# A Nanobody Interface on a Bacterial Ig-like Domain-Containing Protein

A phenylalanine lies at the heart of this site, on a strand beside a short, charged helix. It belongs to the target, a bacterial Ig-like domain-containing protein, of which the sequence here may be a single domain.

Target sequence: MSPPVYTRRLSATEIKAGFIMILKGSLKLFPPPGEKFTLHVKRKEFQVRIHKVSCKCRGPDKPHFHWYLDASEFINLIPSKAKTEVTLFKVKEGVYQLEVLK

Starting nanobody: QVQLVESGGGVVQTGDSLMLSCTVSGHSEYFFIVGWFRQTPRKQREFVAAIFNFGRFTIYGNSVKGRFTVSRDNAKNMVYLRMNSLKPEDTAVYFCAVGGDLDSDPEYSEEYAYWGQGTQVTVSS

Computed backbone of the complex, before any changes:
């Protein structure tokens, strides 16, 4: 079996703004939100963390959350076209890799 | 329900600066993206800038990049567009909009559900 990976087809918004959304169901693949870790991108490494932001987009009585990586320092290493697919996966404790699939 | 009111428009000279404000009222906490657009009578609505309610993420249209700055004061539910080095081609009605989808392209006006009435900016040569 392959180790679990996070796969994301990046939206135009993510690429243009410089962030990568992390879906709630995939948070267990990463360190807890707020905890720093190392991310390798094209033989470079970056210190990153998952940020949490609250949202009431389903009504004021139904708050929910979104999670993202700030990609502003490395988004220029990823193809700028919408729907570019990336994978993020653990290499060792506290160290992750981003790969571009297409 | 959701209301957006732009202000700060006016008549200025080429090279001047101007700051527009957008007040978002109602359920403003629903909206991750506030976009600025502009329109002239004979052209399609053009994307100007967008700002997110998290981080310091912004997007600029190519024609304004380097000259315009969008900012946000969440405590006041306000978004600002500071326009520097204005040119006659910046003359337009400026609109703010909310309701953009994080999975779509924020540069497309049809992605926004709620719009203000607009404020006129006129730049004399």
């Amino acid at each position: 079996m392959s180790p679990p990976v996070y796969t994301r087809r990046l939206s135009a918004t993510e690429i243009k703004a410089g962030f990568i959304m992390i879906l709630k169901g995939s948070l267990k693949l990463f360190p807890p939100p707020g905890e720093k870790f190392t991310l390798h991108v094209k033989r470079k490494e970056f210190q990153v963390r998952i940020h949490k932001v609250s949202c009431k987009c389903r009504g004021p009585d139904k708050p929910h959350f979104h999670w993202y990586l700030d990609a502003s320092e490395f988004i220029n290493l990823i193809p700028s076209k919408a729907k570019t697919e990336v994978t993020l996966f653990k290499v060792k404790e506290g160290v992750y890799q981003l790969e571009v699939l297409k | 329900q959701v209301q957006l009111v732009e202000s700060g428009g006016g008549v200025v000279q080429t090279g001047d600066s101007l700051m527009l404000s957008c007040t978002v009222s109602g359920h403003s906490e629903y909206f991750f993206i506030v976009g600025w657009f502009r329109q002239t009578p004979r052209k399609q609505r053009e994307f100007v800038a967008a700002i997110f309610n998290f981080g310091r993420f912004t997007i600029y249209g190519n024609s304004v990049k380097g000259r315009f700055t969008v900012s946000r004061d969440n405590a006041k539910n306000m978004v600002y567009l500071r326009m520097n080095s204005l040119k006659p081609e910046d003359t337009a009605v400026y609109f703010c909009a909310v309701g953009g989808d994080l999975d779509s392209d924020p540069e497309y006006s049809e992605e926004y559900a709620y719009w203000g009435q607009g404020t006129q900016v006129t730049v004399s040569s």

All structures are predictions, and every change in binding is computed from them rather than measured. Numbering runs sequentially along each chain and follows no antibody scheme.

At the start, the binder's CDR2 loop surrounds that phenylalanine, target Phe19, with aromatic rings. CDR3 follows the target's helix around Thr13 and Lys16, while CDR1 meets the stretch from Cys55 to Pro60. Each mutant is made from, and compared with, the best design so far, called the current lead.

## The helix and the flanking CDR1 contacts

The CDR3 swap P106V is expected to enhance affinity. Binder Pro106 rests against target Thr13; valine keeps that contact and adds a backbone hydrogen bond to it. Proline has no amide hydrogen and restricts the backbone, so replacing it plausibly helps the loop engage the helix. This mutant becomes the current lead.

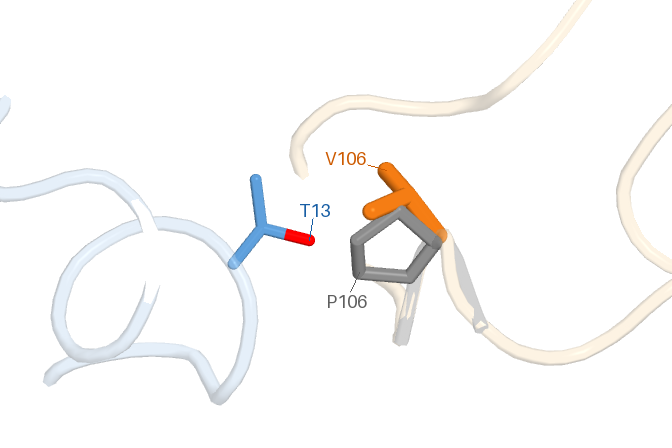
P106V beside target Thr13, with the old side chain in gray, the new one in orange and the target residue in blue. In every panel, a dashed line is a polar contact in that particular model; some don't hold up in repeat predictions, and the text doesn't count them.

Combining F32Y in CDR1 with D101Y in CDR3 gives a mutant that underperforms in silico. Binder Phe32 touches target Val53, Cys55 and His66. Tyrosine trades Val53 for Ser54 and hydrogen-bonds to the backbone of Ser54 and Cys55, while position 101 has no stable contact in either form. New hydrogen bonds need not repay the cost of stripping water from a hydroxyl. Neither swap is kept.

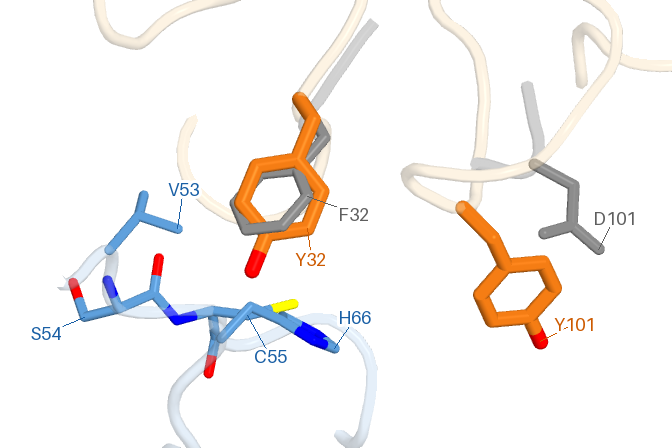
F32Y and D101Y, with target Val53, Ser54, Cys55 and His66.

G100S with S104T, both in CDR3, outperforms the current lead in silico, and both swaps are carried forward. Binder Thr104 retains serine's backbone hydrogen bond to target Thr13 and adds one between the two main chains. Position 100 makes no lasting contact before or after. Branched threonine may steady the loop, although the pairing prevents crediting either swap.

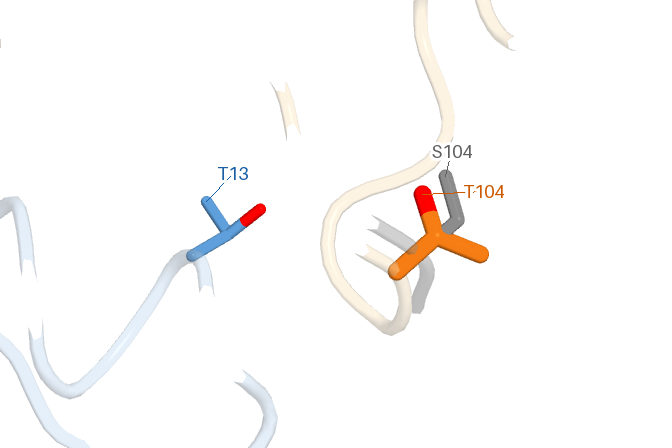
S104T next to target Thr13.

Together, Y30I in CDR1 and D105E in CDR3 are expected to reduce affinity sharply. Binder Tyr30 lies against target Lys56, Gly59 and Pro60, none of which isoleucine holds. Glu105 preserves aspartate's contact with target Ala12 and salt bridge to Lys16, but the recently gained bonds to Thr13 disappear. Either loop could be responsible, and the current lead stands.

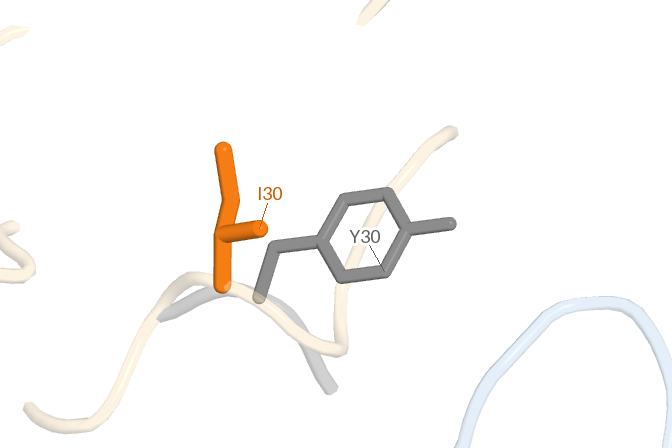
Y30I, with the old binder laid onto the new pose and no target residue near enough to draw.

## CDR2 and the strand surface

The mutant carrying G55I in CDR2 and T104Y in CDR3 underperforms by a wide margin in silico. Binder Gly55 only grazes target Tyr68, whereas isoleucine contacts Phe19, Val53 and Tyr68. However, binder Phe54 loses Phe19 and Tyr68, which suggests that the neighbours compete for one surface. Tyr104 also gives up the bond between its main chain and that of target Thr13. Both swaps are dropped.

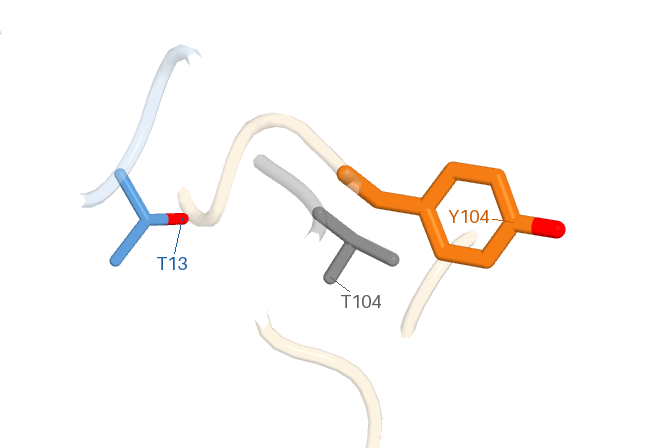
T104Y alongside target Thr13.

On its own, N53D in CDR2 is expected to reduce affinity greatly and is discarded. Neither asparagine nor aspartate at this binder position holds a steady contact, yet binder Tyr30 loses target Lys56 and Pro60. Direct contacts do not explain the result; the added charge may disturb the arrangement of the loops.

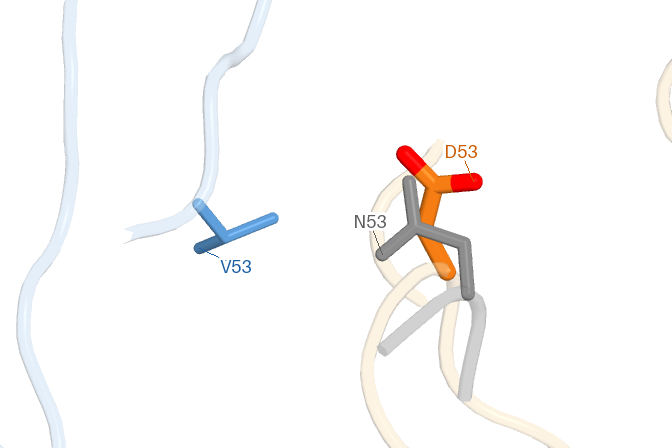
The binder's N53D swap, shown with the target's Val53.

F52M, also in CDR2, leaves predicted affinity essentially unchanged. Binder Phe52 spans target Thr13, Ala17 and Phe19, while methionine reaches only Phe19. A flexible hydrophobic side chain appears adequate here, but it offers no advantage, so Phe52 stays.

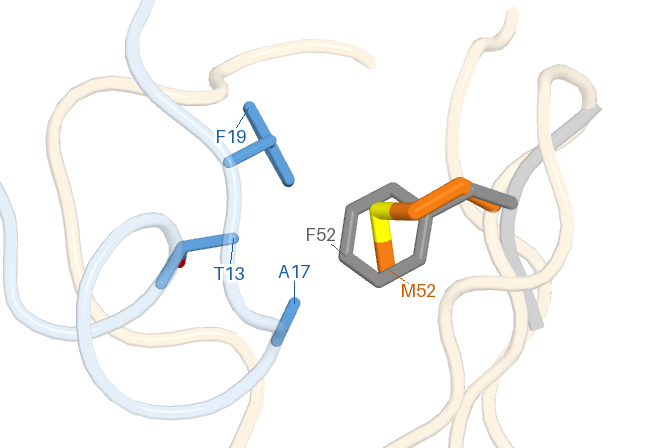
F52M among target Thr13, Ala17 and Phe19.

The CDR2 pair F52L and F54L underperforms in silico and is not retained. Like methionine, binder Leu52 keeps only target Phe19. Leu54 meets the same Phe19, Val53 and Tyr68 as the ring it replaces, and binder His27 gains target Pro60. Since methionine sheds the same contacts without penalty, the cost may lie in leucine's branched shape at 52 or its smaller surface at 54.

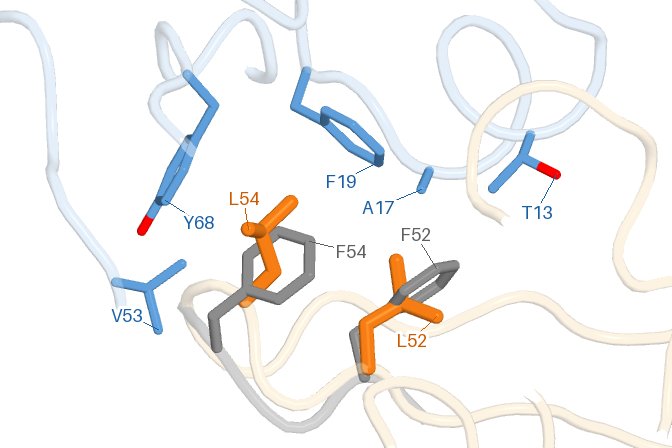
F52L and F54L, with target Thr13, Ala17, Phe19, Val53 and Tyr68.

## Around target Met21 and His66

A large reduction in affinity is expected from L102Y with D105T in CDR3. Binder Leu102 touches target Met21 and makes a backbone hydrogen bond to Ser11; tyrosine keeps Met21 but bonds to His66 instead. Thr105 loses target Ala12 and the Lys16 salt bridge, merely brushing Thr13. Binder Thr104 and Val106 also lose hydrogen bonding to Thr13, suggesting that the loop shifts on the helix. The current lead is unchanged.

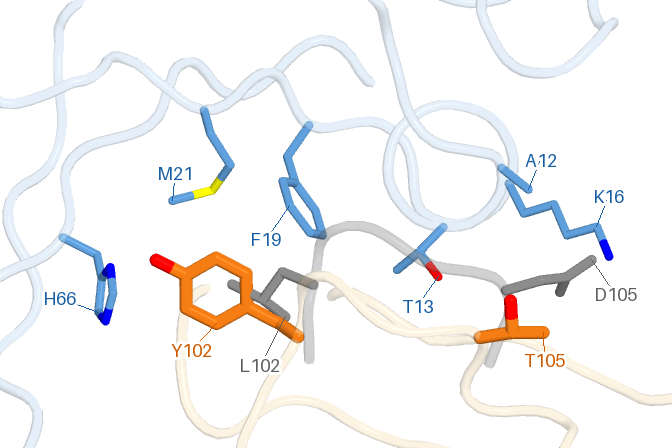
L102Y and D105T, with target Ala12, Thr13, Lys16, Phe19, Met21 and His66.

F54L paired with L102K strongly underperforms in silico and is set aside. Binder Leu54 keeps target Phe19 and Tyr68, adding a backbone hydrogen bond to the latter, but loses Val53. Lys102 holds neither Ser11 nor Met21. A charged side chain probably suits the surface of Met21 poorly, although the lost ring may contribute too.

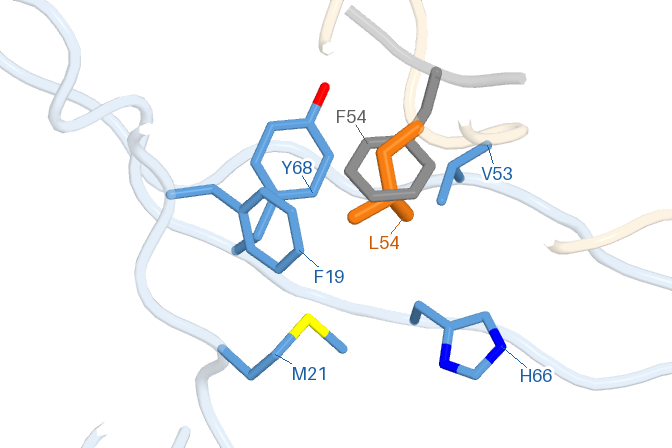
F54L amid target Phe19, Met21, Val53, His66 and Tyr68.

N53V in CDR2 with L102E in CDR3 is expected to reduce affinity severely. The mutant cannot be placed reliably on the target, so its contacts are unknown. It replaces binder Asn53, which has no stable partner, and puts a charge where leucine meets target Met21. Neither swap goes forward.

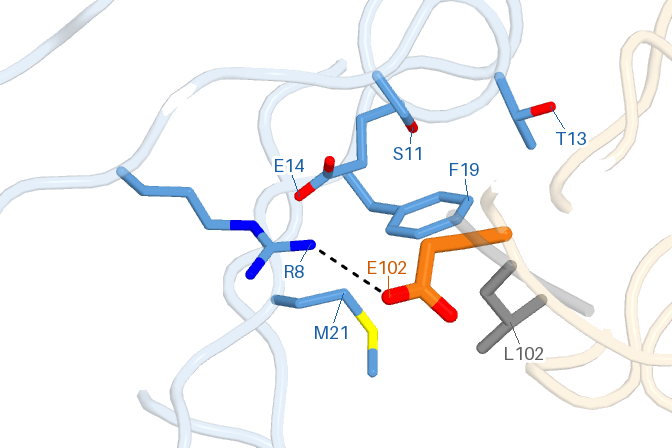
L102E, with target Arg8, Ser11, Thr13, Glu14, Phe19 and Met21.

With S28G and F32L in CDR1, the binder outperforms the current lead in silico and takes its place. Position 28 has no persistent contact as either residue. Binder Leu32 keeps target Cys55 but releases His66, and binder Ser100 now reaches target Cys57. Smaller residues may let CDR1 and CDR3 settle more comfortably, though neither swap is tested alone.

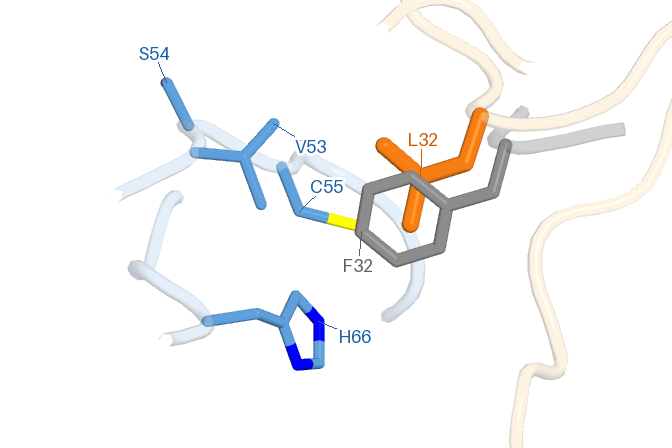
F32L near target Val53, Ser54, Cys55 and His66.

The single CDR3 swap L102H underperforms heavily in silico, so leucine remains. Like tyrosine, histidine keeps target Met21 and hydrogen-bonds to His66 while losing the backbone bond to Ser11. Binder Thr104, Asp105 and Glu107 each lose some contact with the helix. This result isolates position 102, where a nonpolar, aliphatic side chain seems to seat the loop better than polar rings or charges do.

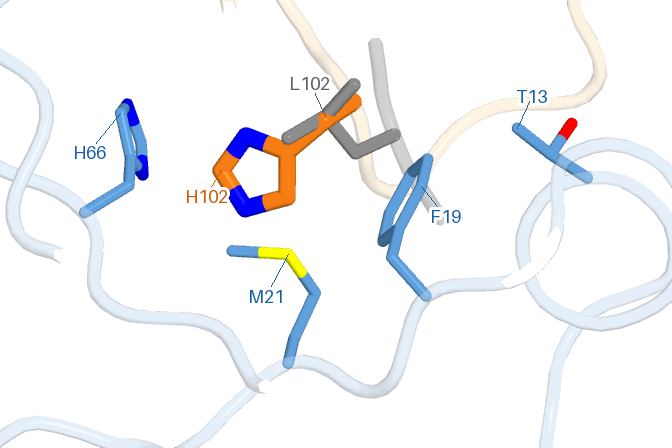
L102H, with target Thr13, Phe19, Met21 and His66.

## The acidic residues of CDR3

I59M in CDR2 together with D103S in CDR3 is expected to reduce affinity substantially. Binder Met59 touches target Lys16 and Ala17 just as isoleucine does. Ser103 only skims Arg8 and Ser11, removing both aspartate's salt bridge to Arg8 and its like-charge encounter with Glu14. The lost bridge is the more visible change, but a poorer fit of methionine cannot be excluded. Both swaps are left behind.

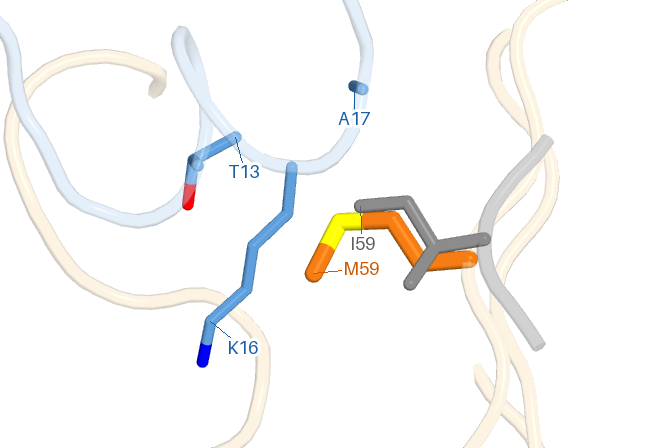
I59M beside target Thr13, Lys16 and Ala17.

The mutant combining F54H in CDR2 and D105G in CDR3 greatly underperforms in silico and is rejected. No trustworthy bound arrangement emerges. In the current lead, binder Phe54 covers target Phe19, Val53 and Tyr68, and Asp105 meets Ala12 and pairs with Lys16, so the swaps may weaken hydrophobic and charged anchors at once.

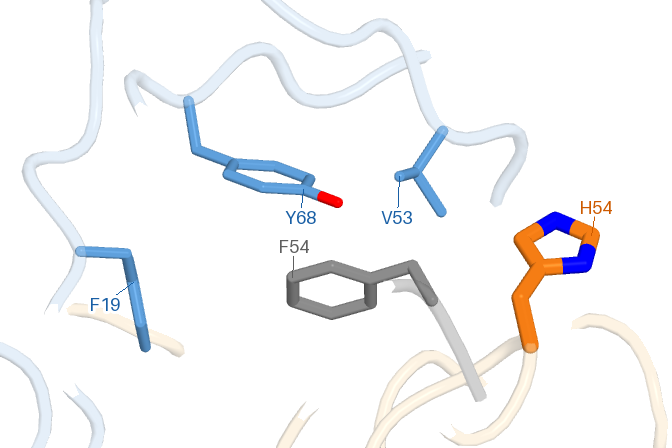
F54H, with target Phe19, Val53 and Tyr68.

For D105E with E107D in CDR3, the expected reduction in affinity is large. Binder Glu105 loses the salt bridge to target Lys16 and makes only glancing contact with Ala12 and Thr13. Asp107 keeps its own bridge but no longer lies against the lysine, and binder Leu102 and Thr104 lose backbone hydrogen bonding. Since charge is conserved, side-chain length appears to matter. The current lead is retained.

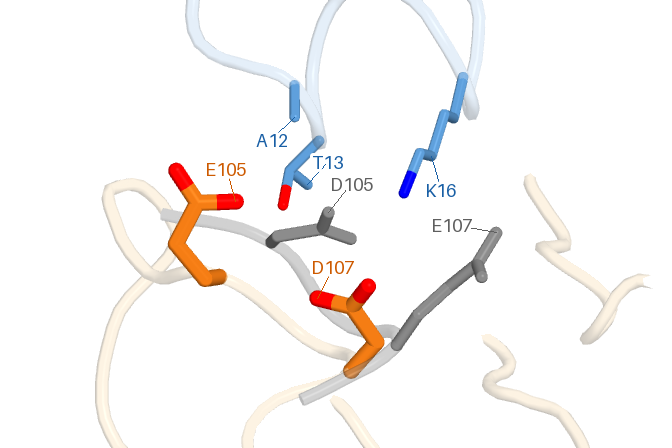
D105E and E107D beside target Ala12, Thr13 and Lys16.

D101Y alone, in CDR3, performs about as well as the current lead in silico and is not adopted. Neither residue engages the target steadily, though binder Leu102 gains target His66, and Asp103 loses both its Arg8 bridge and its proximity to Glu14. That bridge therefore seems dispensable in some settings. The result also points to F32Y as the liability in the earlier pairing, although the background differs.

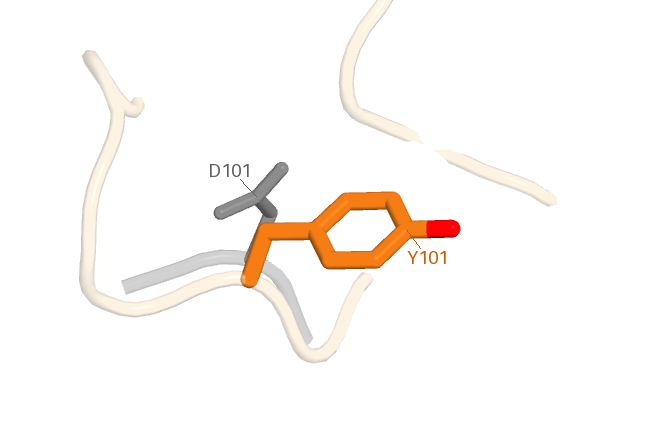
D101Y, with no target residue close enough to be shown.

## The interface as a whole

The best design carries S28G, F32L, G100S, S104T and P106V. It far outperforms the starting nanobody in silico, and its interface is predicted with confidence.

Final sequence: QVQLVESGGGVVQTGDSLMLSCTVSGHGEYFLIVGWFRQTPRKQREFVAAIFNFGRFTIYGNSVKGRFTVSRDNAKNMVYLRMNSLKPEDTAVYFCAVGSDLDTDVEYSEEYAYWGQGTQVTVSS

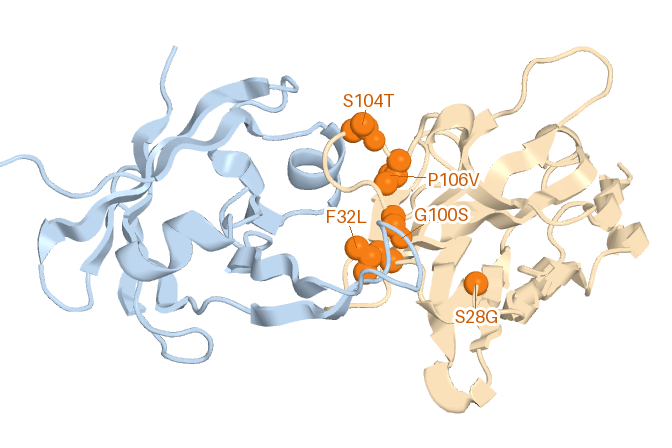
The final complex, with the target in pale blue, the binder in pale orange and side chains that differ from the start as orange spheres.

The predictions favor a hydrophobic CDR2, with binder Phe52, Phe54 and Phe57 around target Phe19, and Ile59 against Lys16 and Ala17. Position 52 tolerates methionine, whereas every mutant lacking Phe54 fares worse, always alongside another swap. In CDR1, they favor Tyr30 against target Lys56 and, in combination with Gly28, Leu32 against Cys55.

Along the helix, the preferred CDR3 places Leu102 at target Met21 and Ser11, and uses the small, branched Thr104 and Val106 for backbone hydrogen bonds to Thr13. Binder Asp105 and Glu107 pair with target Lys16, while Asp103 faces Arg8 and Ser100 touches Cys57.

The predictions argue against polar rings or charges at binder position 102, and against aspartate in place of Asn53, even though that residue makes no steady contact. On the weaker evidence of paired swaps, they also discourage replacing Asp105 or adding bulk at 55 and 104. Above all, they favor keeping CDR3's backbone seated on the helix and CDR2's rings on the strands.